# Shaping a small helical binder for a sucrose transporter subunit

A lysine stands on one helix of the target, its positive charge beside an oily stretch of methionine and isoleucine. This mixed surface belongs to PTS sucrose transporter subunit IIABC from Mycoplasmatota, and facing it is a 65-residue minibinder.

Target sequence: MKVLCLCGSGMGTSMIIKMKVSQALKELGINGSVEALGLGQGKSVANNYDVILCTQNFVSEVNTKAQVYGLKNIMNLDEIKAALNDAKEKGIN

Starting binder: QSNMMKFLRFLKRMVEDGEELSREERKEAKELWKDVVRKNAKEQPELIRGIEELFEENGQEDFLQ

Folding the sequences together gives this model.
Amino acid sequence: MKVLCLCGSGMGTSMIIKMKVSQALKELGINGSVEALGLGQGKSVANNYDVILCTQNFVSEVNTKAQVYGLKNIMNLDEIKAALNDAKEKGIN
Amino acid sequence: QSNMMKFLRFLKRMVEDGEELSREERKEAKELWKDVVRKNAKEQPELIRGIEELFEENGQEDFLQ
Repeated sequence: MKVLCLCGSGMGTSMIIKMKVSQALKELGINGSVEALGLGQGKSVANNYDVILCTQNFVSEVNTKAQVYGLKNIMNLDEIKAALNDAKEKGIN
Repeated sequence: QSNMMKFLRFLKRMVEDGEELSREERKEAKELWKDVVRKNAKEQPELIRGIEELFEENGQEDFLQ
């Protein structure tokens, strides 16, 4: 499972999001990788990923074949796990 | 922000690599964490809460004192 997080431009923020998504993948027993990009860069490469995580207000801006999940708080581990578990249940690897 | 990046390197070692920091490194990491909280809690509360959750989930609760 290849996960892309669409986040703000802060370097510290992207590291934290990647750590939290990596932890969620491990806790769910999902083999996967994670990348974090800003909205503009991420939109241009979104089709290279299986799952997109972003804030709810950005869902309509992402046109992709990947499975998109809009979160209230992209750093919330429970929200991240719920999205990744839904993708896993749908057979998205 | 030099102290933020120094702290994040320690955090990555503890969380992603599963490394147990030396006593000296852990003391330094805690001092950096206090500075990170002081500088960011007002403007970036979600970032601070996100790191606190990483501490809770990875057995690093002594940082939450």

Every complex here is a computed model, and every binding outcome is a prediction rather than a measurement.

That lysine is the target's K20, and it forms a salt bridge with binder E53. The binder's first helix lies against target M11, M15, I16 and M19, while its third covers target I16, M19, K20, Q23, M75 and L77. At each step, a script changes the running best, initially the starting binder.

## Step 1: K12E, L47F, L54D and N58T

The binder changes K to E at position 12, L to F at 47, L to D at 54 and N to T at 58. Beforehand, K12 grazes target M19, L47 touches target I16 and M75, L54 rests on target I16, M19 and K20, and N58 hydrogen-bonds to target Q23.

The combination is likely detrimental to binding and is dropped. The variant has no reliable placement on the target. Putting a charge against oily residues at position 54 is a plausible cause, though no change is isolated.

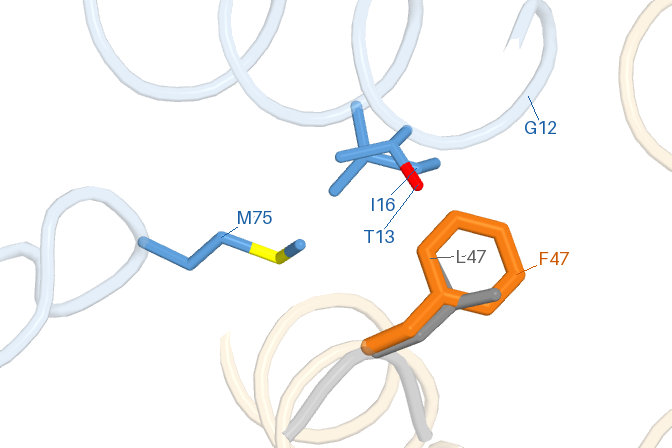
L to F at position 47, overlaid on the earlier pose, with the old side chain gray, the new one orange and target G12, T13, I16 and M75 blue. Here and below, any dashes link polar atoms that lie close in one sampled model; some don't hold up in repeat predictions, and the text doesn't count them.

## Step 2: E16M

In the first helix, E to M at position 16 replaces a glutamate lying against target M19.

The change is predicted to leave affinity about the same and is not kept. Methionine touches target S22 as well as M19, but the extra contact apparently adds little here.

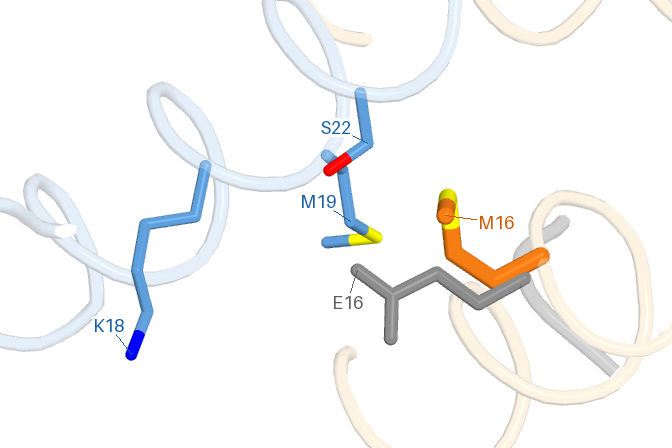
E to M at position 16, with target K18, M19 and S22.

## Step 3: E57L

In the third helix, E to L at position 57 replaces a glutamate that touches target Q23 and L77 and sits near the like charge of target E27.

The variant binds about as well in the model, so the starting binder stays. Leucine removes the repulsion but only brushes target L77. Binder L47 also loses target M75, and binder N58 loses its hydrogen bond, so gains and losses may cancel.

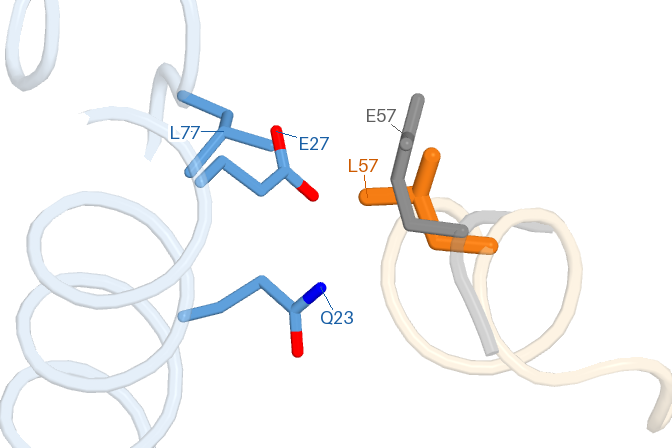
E to L at position 57, with target Q23, E27 and L77.

## Step 4: E53I

Changing E to I at position 53 replaces the third-helix glutamate paired with target K20.

This variant should bind less tightly than the running best, and it is set aside. No dependable pose emerges. Isoleucine cannot pair with lysine's charge, which is the likely cost.

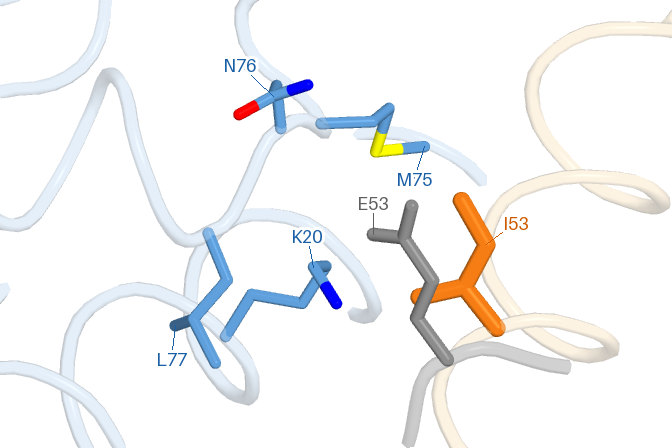
E to I at position 53, with target K20, M75, N76 and L77.

## Step 5: G50A

Changing G to A at position 50 adds a methyl group where the third helix's backbone hydrogen-bonds to target K20.

The change is likely beneficial for binding, and the variant becomes the running best. Alanine settles against target M75, although binder E57 loses target L77 and binder N58 loses its bond to target Q23. Alanine favors helices more than glycine does, so it may steady this one while filling a small gap.

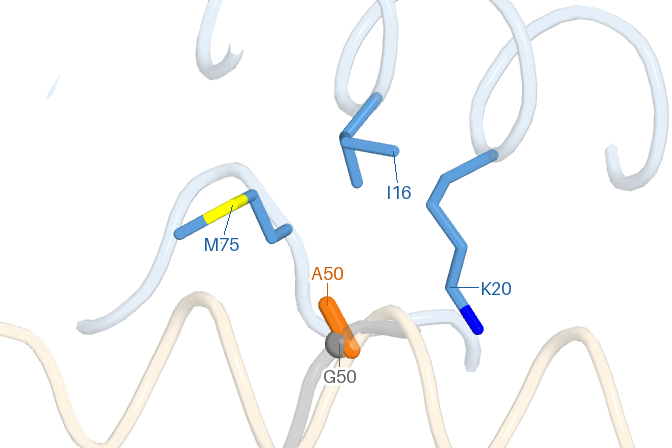
G to A at position 50, with target I16, K20 and M75.

## Step 6: E16M, L47E, E56R and E57L

This step changes E to M at position 16, L to E at 47, E to R at 56 and E to L at 57. Going in, E16 touches target M19, L47 touches target I16 and M75, E56 has no lasting target contact, and E57 leans on and hydrogen-bonds to target Q23.

Together the changes greatly boost predicted affinity, and all are carried forward. Binder E47 hydrogen-bonds to target T13 while keeping leucine's contacts, M16 adds target S22, L57 rests on target Q23, and R56 stays off the target.

Elsewhere, binder M5 gains target M15, E53 gains target L77, L54 trades target I16 for Q23, and K12 leaves target M19. The changes at 16 and 57 were each neutral earlier, so the gain may come from the other two, from the combination, or from having A50 in place.

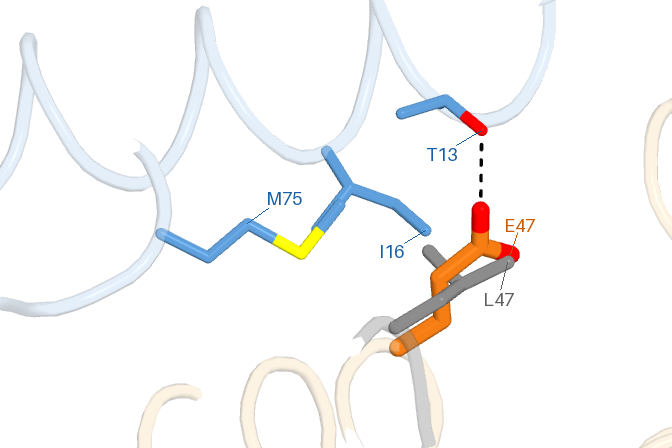
L to E at position 47, with target T13, I16 and M75.

## Step 7: R9M, M16L, R49E and L57Y

Next come R to M at position 9, M to L at 16, R to E at 49 and L to Y at 57. Binder R9 skims target M15, M16 touches target M19 and S22, R49 has no regular target partner, and L57 touches target Q23.

The variant is predicted to bind worse and is dropped. Positions 9 and 49 gain no contacts, L16 loses target S22, and Y57 spreads across target Q23, E27 and L77. Tyrosine's wider reach does not secure a gain, and the contacts single out no cause.

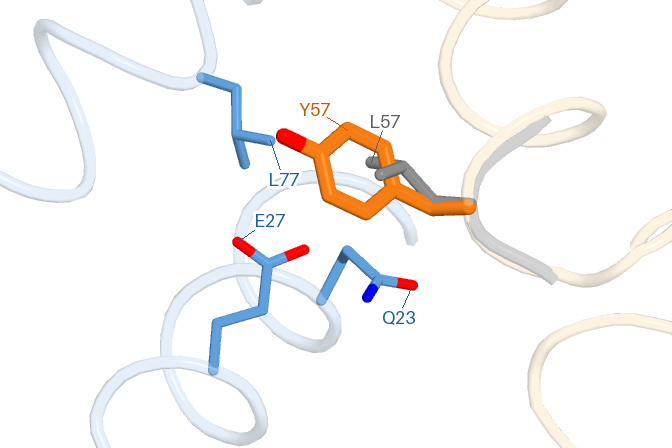
L to Y at position 57, with target Q23, E27 and L77.

## Step 8: F55L

Changing F to L at position 55 shrinks a third-helix residue with no persistent target contact.

The variant should bind more tightly than the running best, and it takes over that role. Leucine does not engage the target either, so contacts do not explain the gain. It may help the binder's own helices fit together.

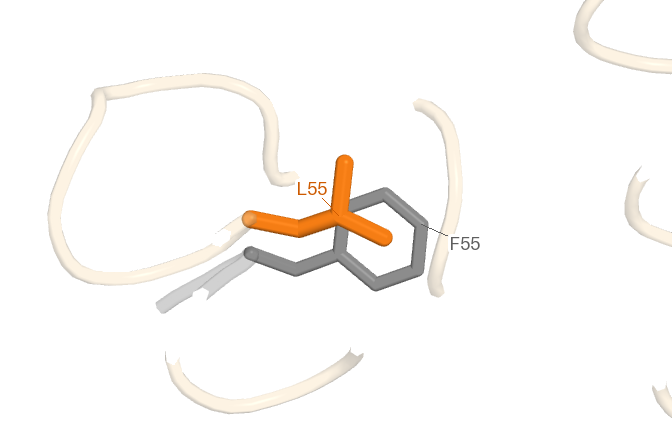
F to L at position 55, with no target residue near enough to draw.

## Step 9: N40Y

In the second helix, N to Y at position 40 replaces another residue without a steady partner on the target.

The change is likely neutral for binding and is not kept. Tyrosine also makes no lasting contact, probably because it lies outside the interface.

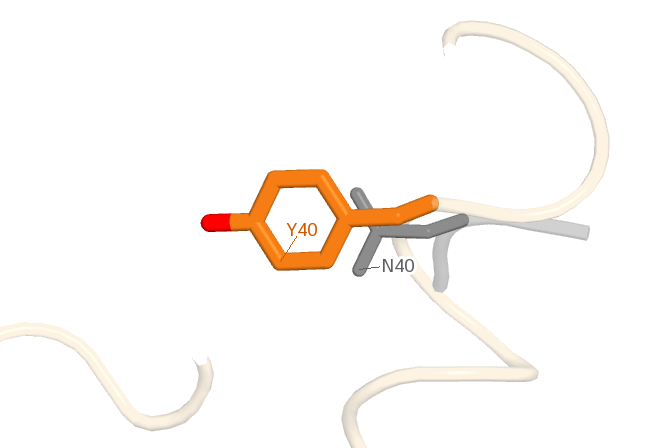
N to Y at position 40, with no target residue near enough to draw.

## Step 10: M16E, N40Y, E47L and L57E

The changes are M to E at position 16, N to Y at 40, E to L at 47 and L to E at 57. Binder M16 touches target M19 and S22, N40 sits apart, E47 engages target T13, I16 and M75, and L57 touches target Q23.

The set severely compromises computed affinity and is discarded. E16 loses target S22, Y40 just grazes target M11, L47 cannot bond to target T13, and E57 lies near negative target E27. Binder L54 loses target Q23, as does N58, whose hydrogen bond had returned in the running best. Repulsion and lost contacts may both contribute.

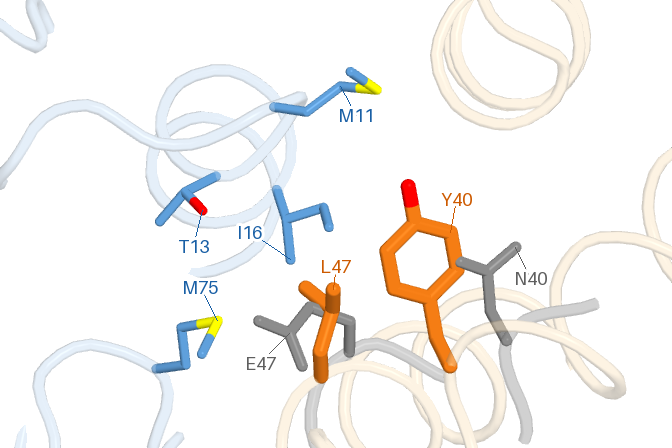
E to L at position 47 and N to Y at position 40, with target M11, T13, I16 and M75.

## Step 11: E53Y

Changing E to Y at position 53 replaces the glutamate that pairs with target K20 and now also touches target L77.

The variant binds far worse in the model and is dropped. Its placement is uncertain. As with isoleucine, the missing negative charge is the likely reason, and tyrosine's hydroxyl seems no substitute.

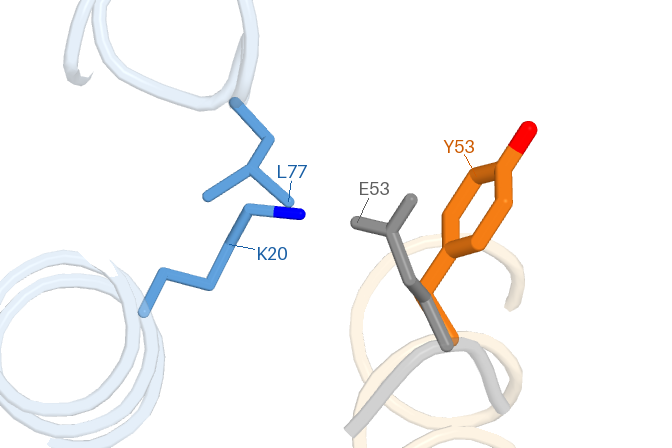
E to Y at position 53, with target K20 and L77.

## Step 12: L8W, K12W, L57H and N58S

Here the binder changes L to W at position 8, K to W at 12, L to H at 57 and N to S at 58. L8 nestles against target G12, M15 and I16, K12 touches target M15, and L57 and N58 both engage target Q23.

This variant should bind much less tightly than the running best, which stays. The model finds no convincing pose. The tryptophans may crowd the target helix, but the changes around target Q23 could matter too.

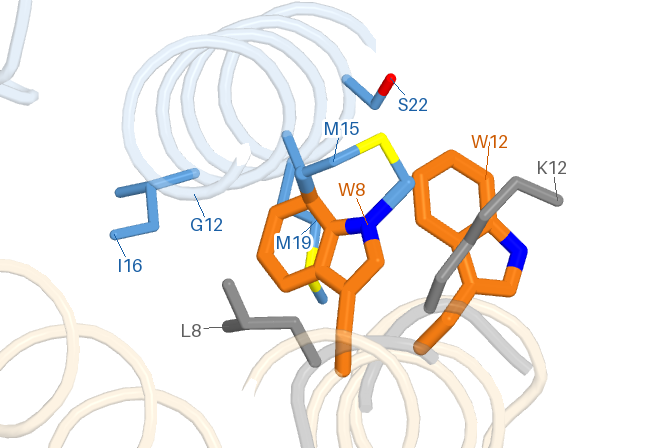
L to W at position 8 and K to W at position 12, with target G12, M15, I16, M19 and S22.

## Step 13: L57E

Changing L to E at position 57 restores the starting residue where leucine rests on target Q23.

The change is likely very detrimental to binding and is rejected. Glutamate sits near target E27, while binder A50 loses a contact with target K20 and L54 loses target Q23. Repulsion may be nudging the third helix away. The opposite swap was neutral in step 3, so leucine's advantage appears to depend on the surrounding design.

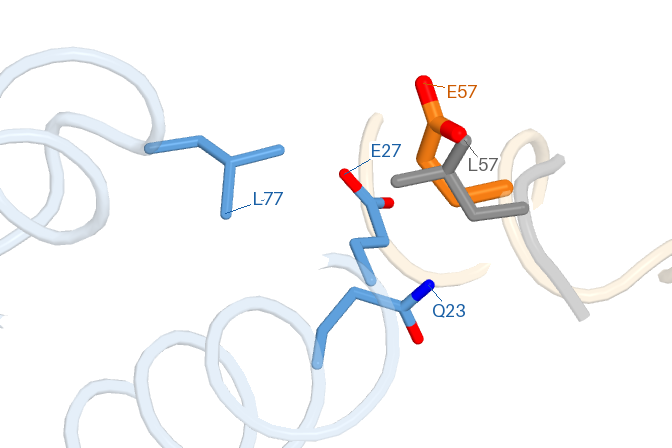
L to E at position 57, with target Q23, E27 and L77.

## Step 14: K12P

Within the first helix, K to P at position 12 replaces a lysine lying along target M15.

The change sharply reduces predicted affinity and is not kept. Proline touches target M19, but binder M5 loses target M15, L8 loses target I16, and V15 loses target M19. Proline cannot donate a backbone hydrogen bond, so a distorted helix would explain these widespread losses.

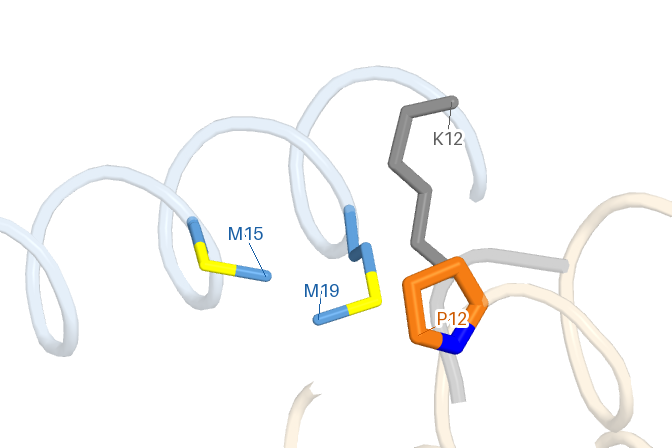
K to P at position 12, with target M15 and M19.

## Step 15: E46K

Changing E to K at position 46 reverses the charge of a third-helix residue that skims target loop residues N73 and M75.

The variant is modelled to bind about as well, and the running best stays. Lysine skims the same residues, suggesting that charge matters little here. Binder V15 loses target M19 and E47 loses its bond to target T13, so neither contact seems essential.

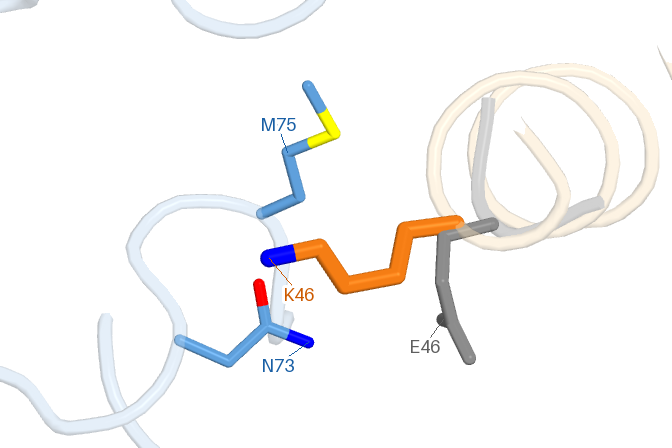
E to K at position 46, with target N73 and M75.

## Step 16: L8K, L11Y, L54G and N58S

This step changes L to K at position 8, L to Y at 11, L to G at 54 and N to S at 58. Binder L8 touches target G12, M15 and I16, L11 touches target M19, L54 spans target M19, K20 and Q23, and N58 hydrogen-bonds to target Q23.

The variant should bind far less tightly than the running best and is discarded. It has no trustworthy pose. Losing the leucines probably dismantles the oily center of the interface, though their separate roles cannot be untangled.

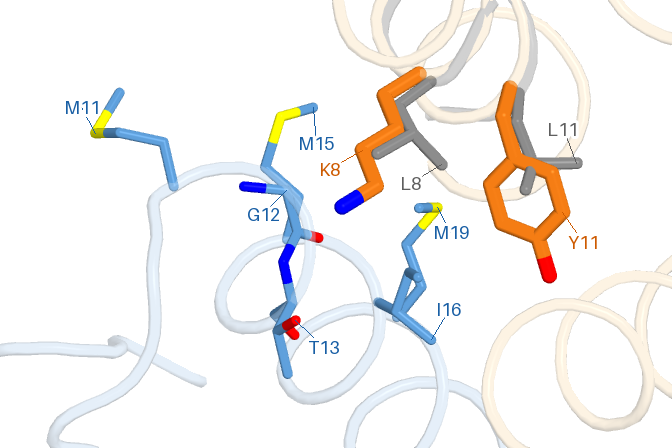
L to K at position 8 and L to Y at position 11, overlaid on the earlier pose, with target M11, G12, T13, M15, I16 and M19.

## Step 17: E53W

Changing E to W at position 53 puts a large ring where glutamate pairs with target K20 and touches target L77.

Predicted affinity falls steeply, so glutamate stays. Tryptophan lies against target K20, Q23 and L77, but the salt bridge is gone, binder L54 loses target K20, and V15 loses target M19. Added surface apparently cannot replace the charge pair.

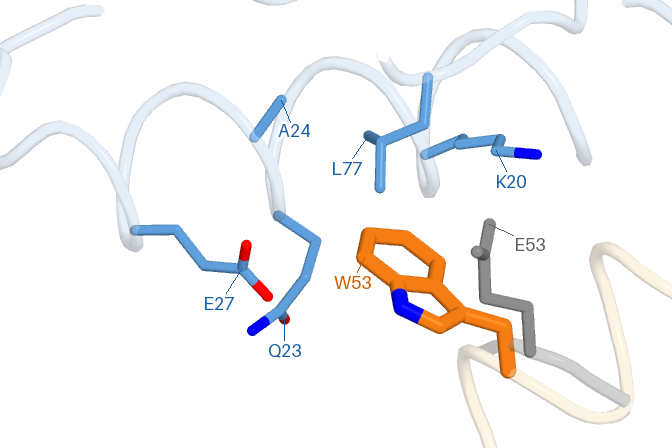
E to W at position 53, with target K20, Q23, A24, E27 and L77.

## Step 18: L54F

Changing L to F at position 54 swaps one oily side chain for another against target M19, K20 and Q23.

The variant is expected to bind far worse and is dropped. No reliable pose is found. Shape probably matters here, with a rigid ring unable to fit where branched leucine does.

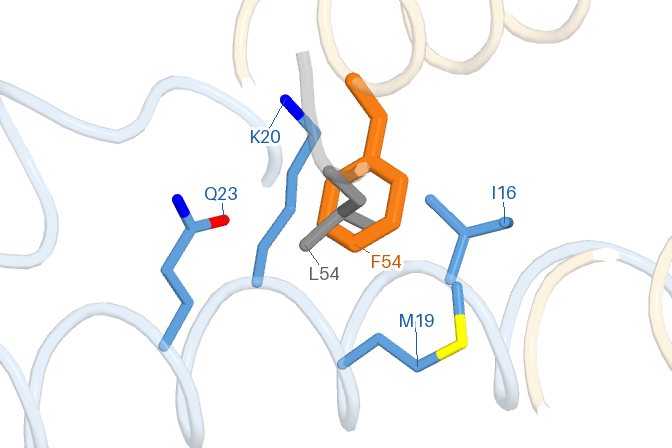
L to F at position 54, with target I16, M19, K20 and Q23.

## The overall best design

The best design comes from step 8 and is predicted to bind far better than the start. It carries E to M at position 16, L to E at 47, G to A at 50, F to L at 55, E to R at 56 and E to L at 57.

Final binder: QSNMMKFLRFLKRMVMDGEELSREERKEAKELWKDVVRKNAKEQPEEIRAIEELLRLNGQEDFLQ

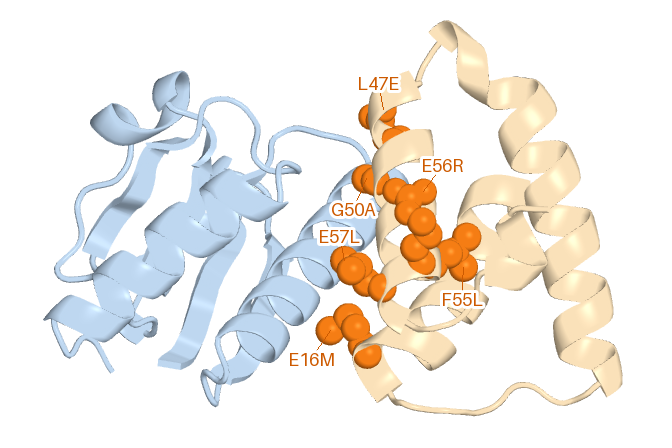
The final complex, with the target pale blue, the binder pale orange and side chains that differ from the start as orange spheres.

## What this target wants from a binder

The predictions favor an oily core beside a well-placed charge. Binder M5, L8, L11, V15, I51 and L54 cover the target's methionine-rich helix, and leucine suits position 54 much better than phenylalanine. Position 53 favors glutamate opposite target K20, with isoleucine, tyrosine and tryptophan all lowering predicted binding.

Around that core, the models prefer alanine to glycine at binder position 50 and, away from the target, leucine to phenylalanine at 55. In the final design they strongly prefer leucine to glutamate at 57, near target E27. Binder M16, E47 and R56 belong to a favorable combination without being individually proven, and N58 offers a hydrogen bond to target Q23. Positions 40 and 46 tolerate the single changes tried.

The predictions argue against removing the charge at 53, placing a negative charge at 57 or putting proline at 12. Less directly, the combined changes warn against bulky or charged replacements for the core leucines.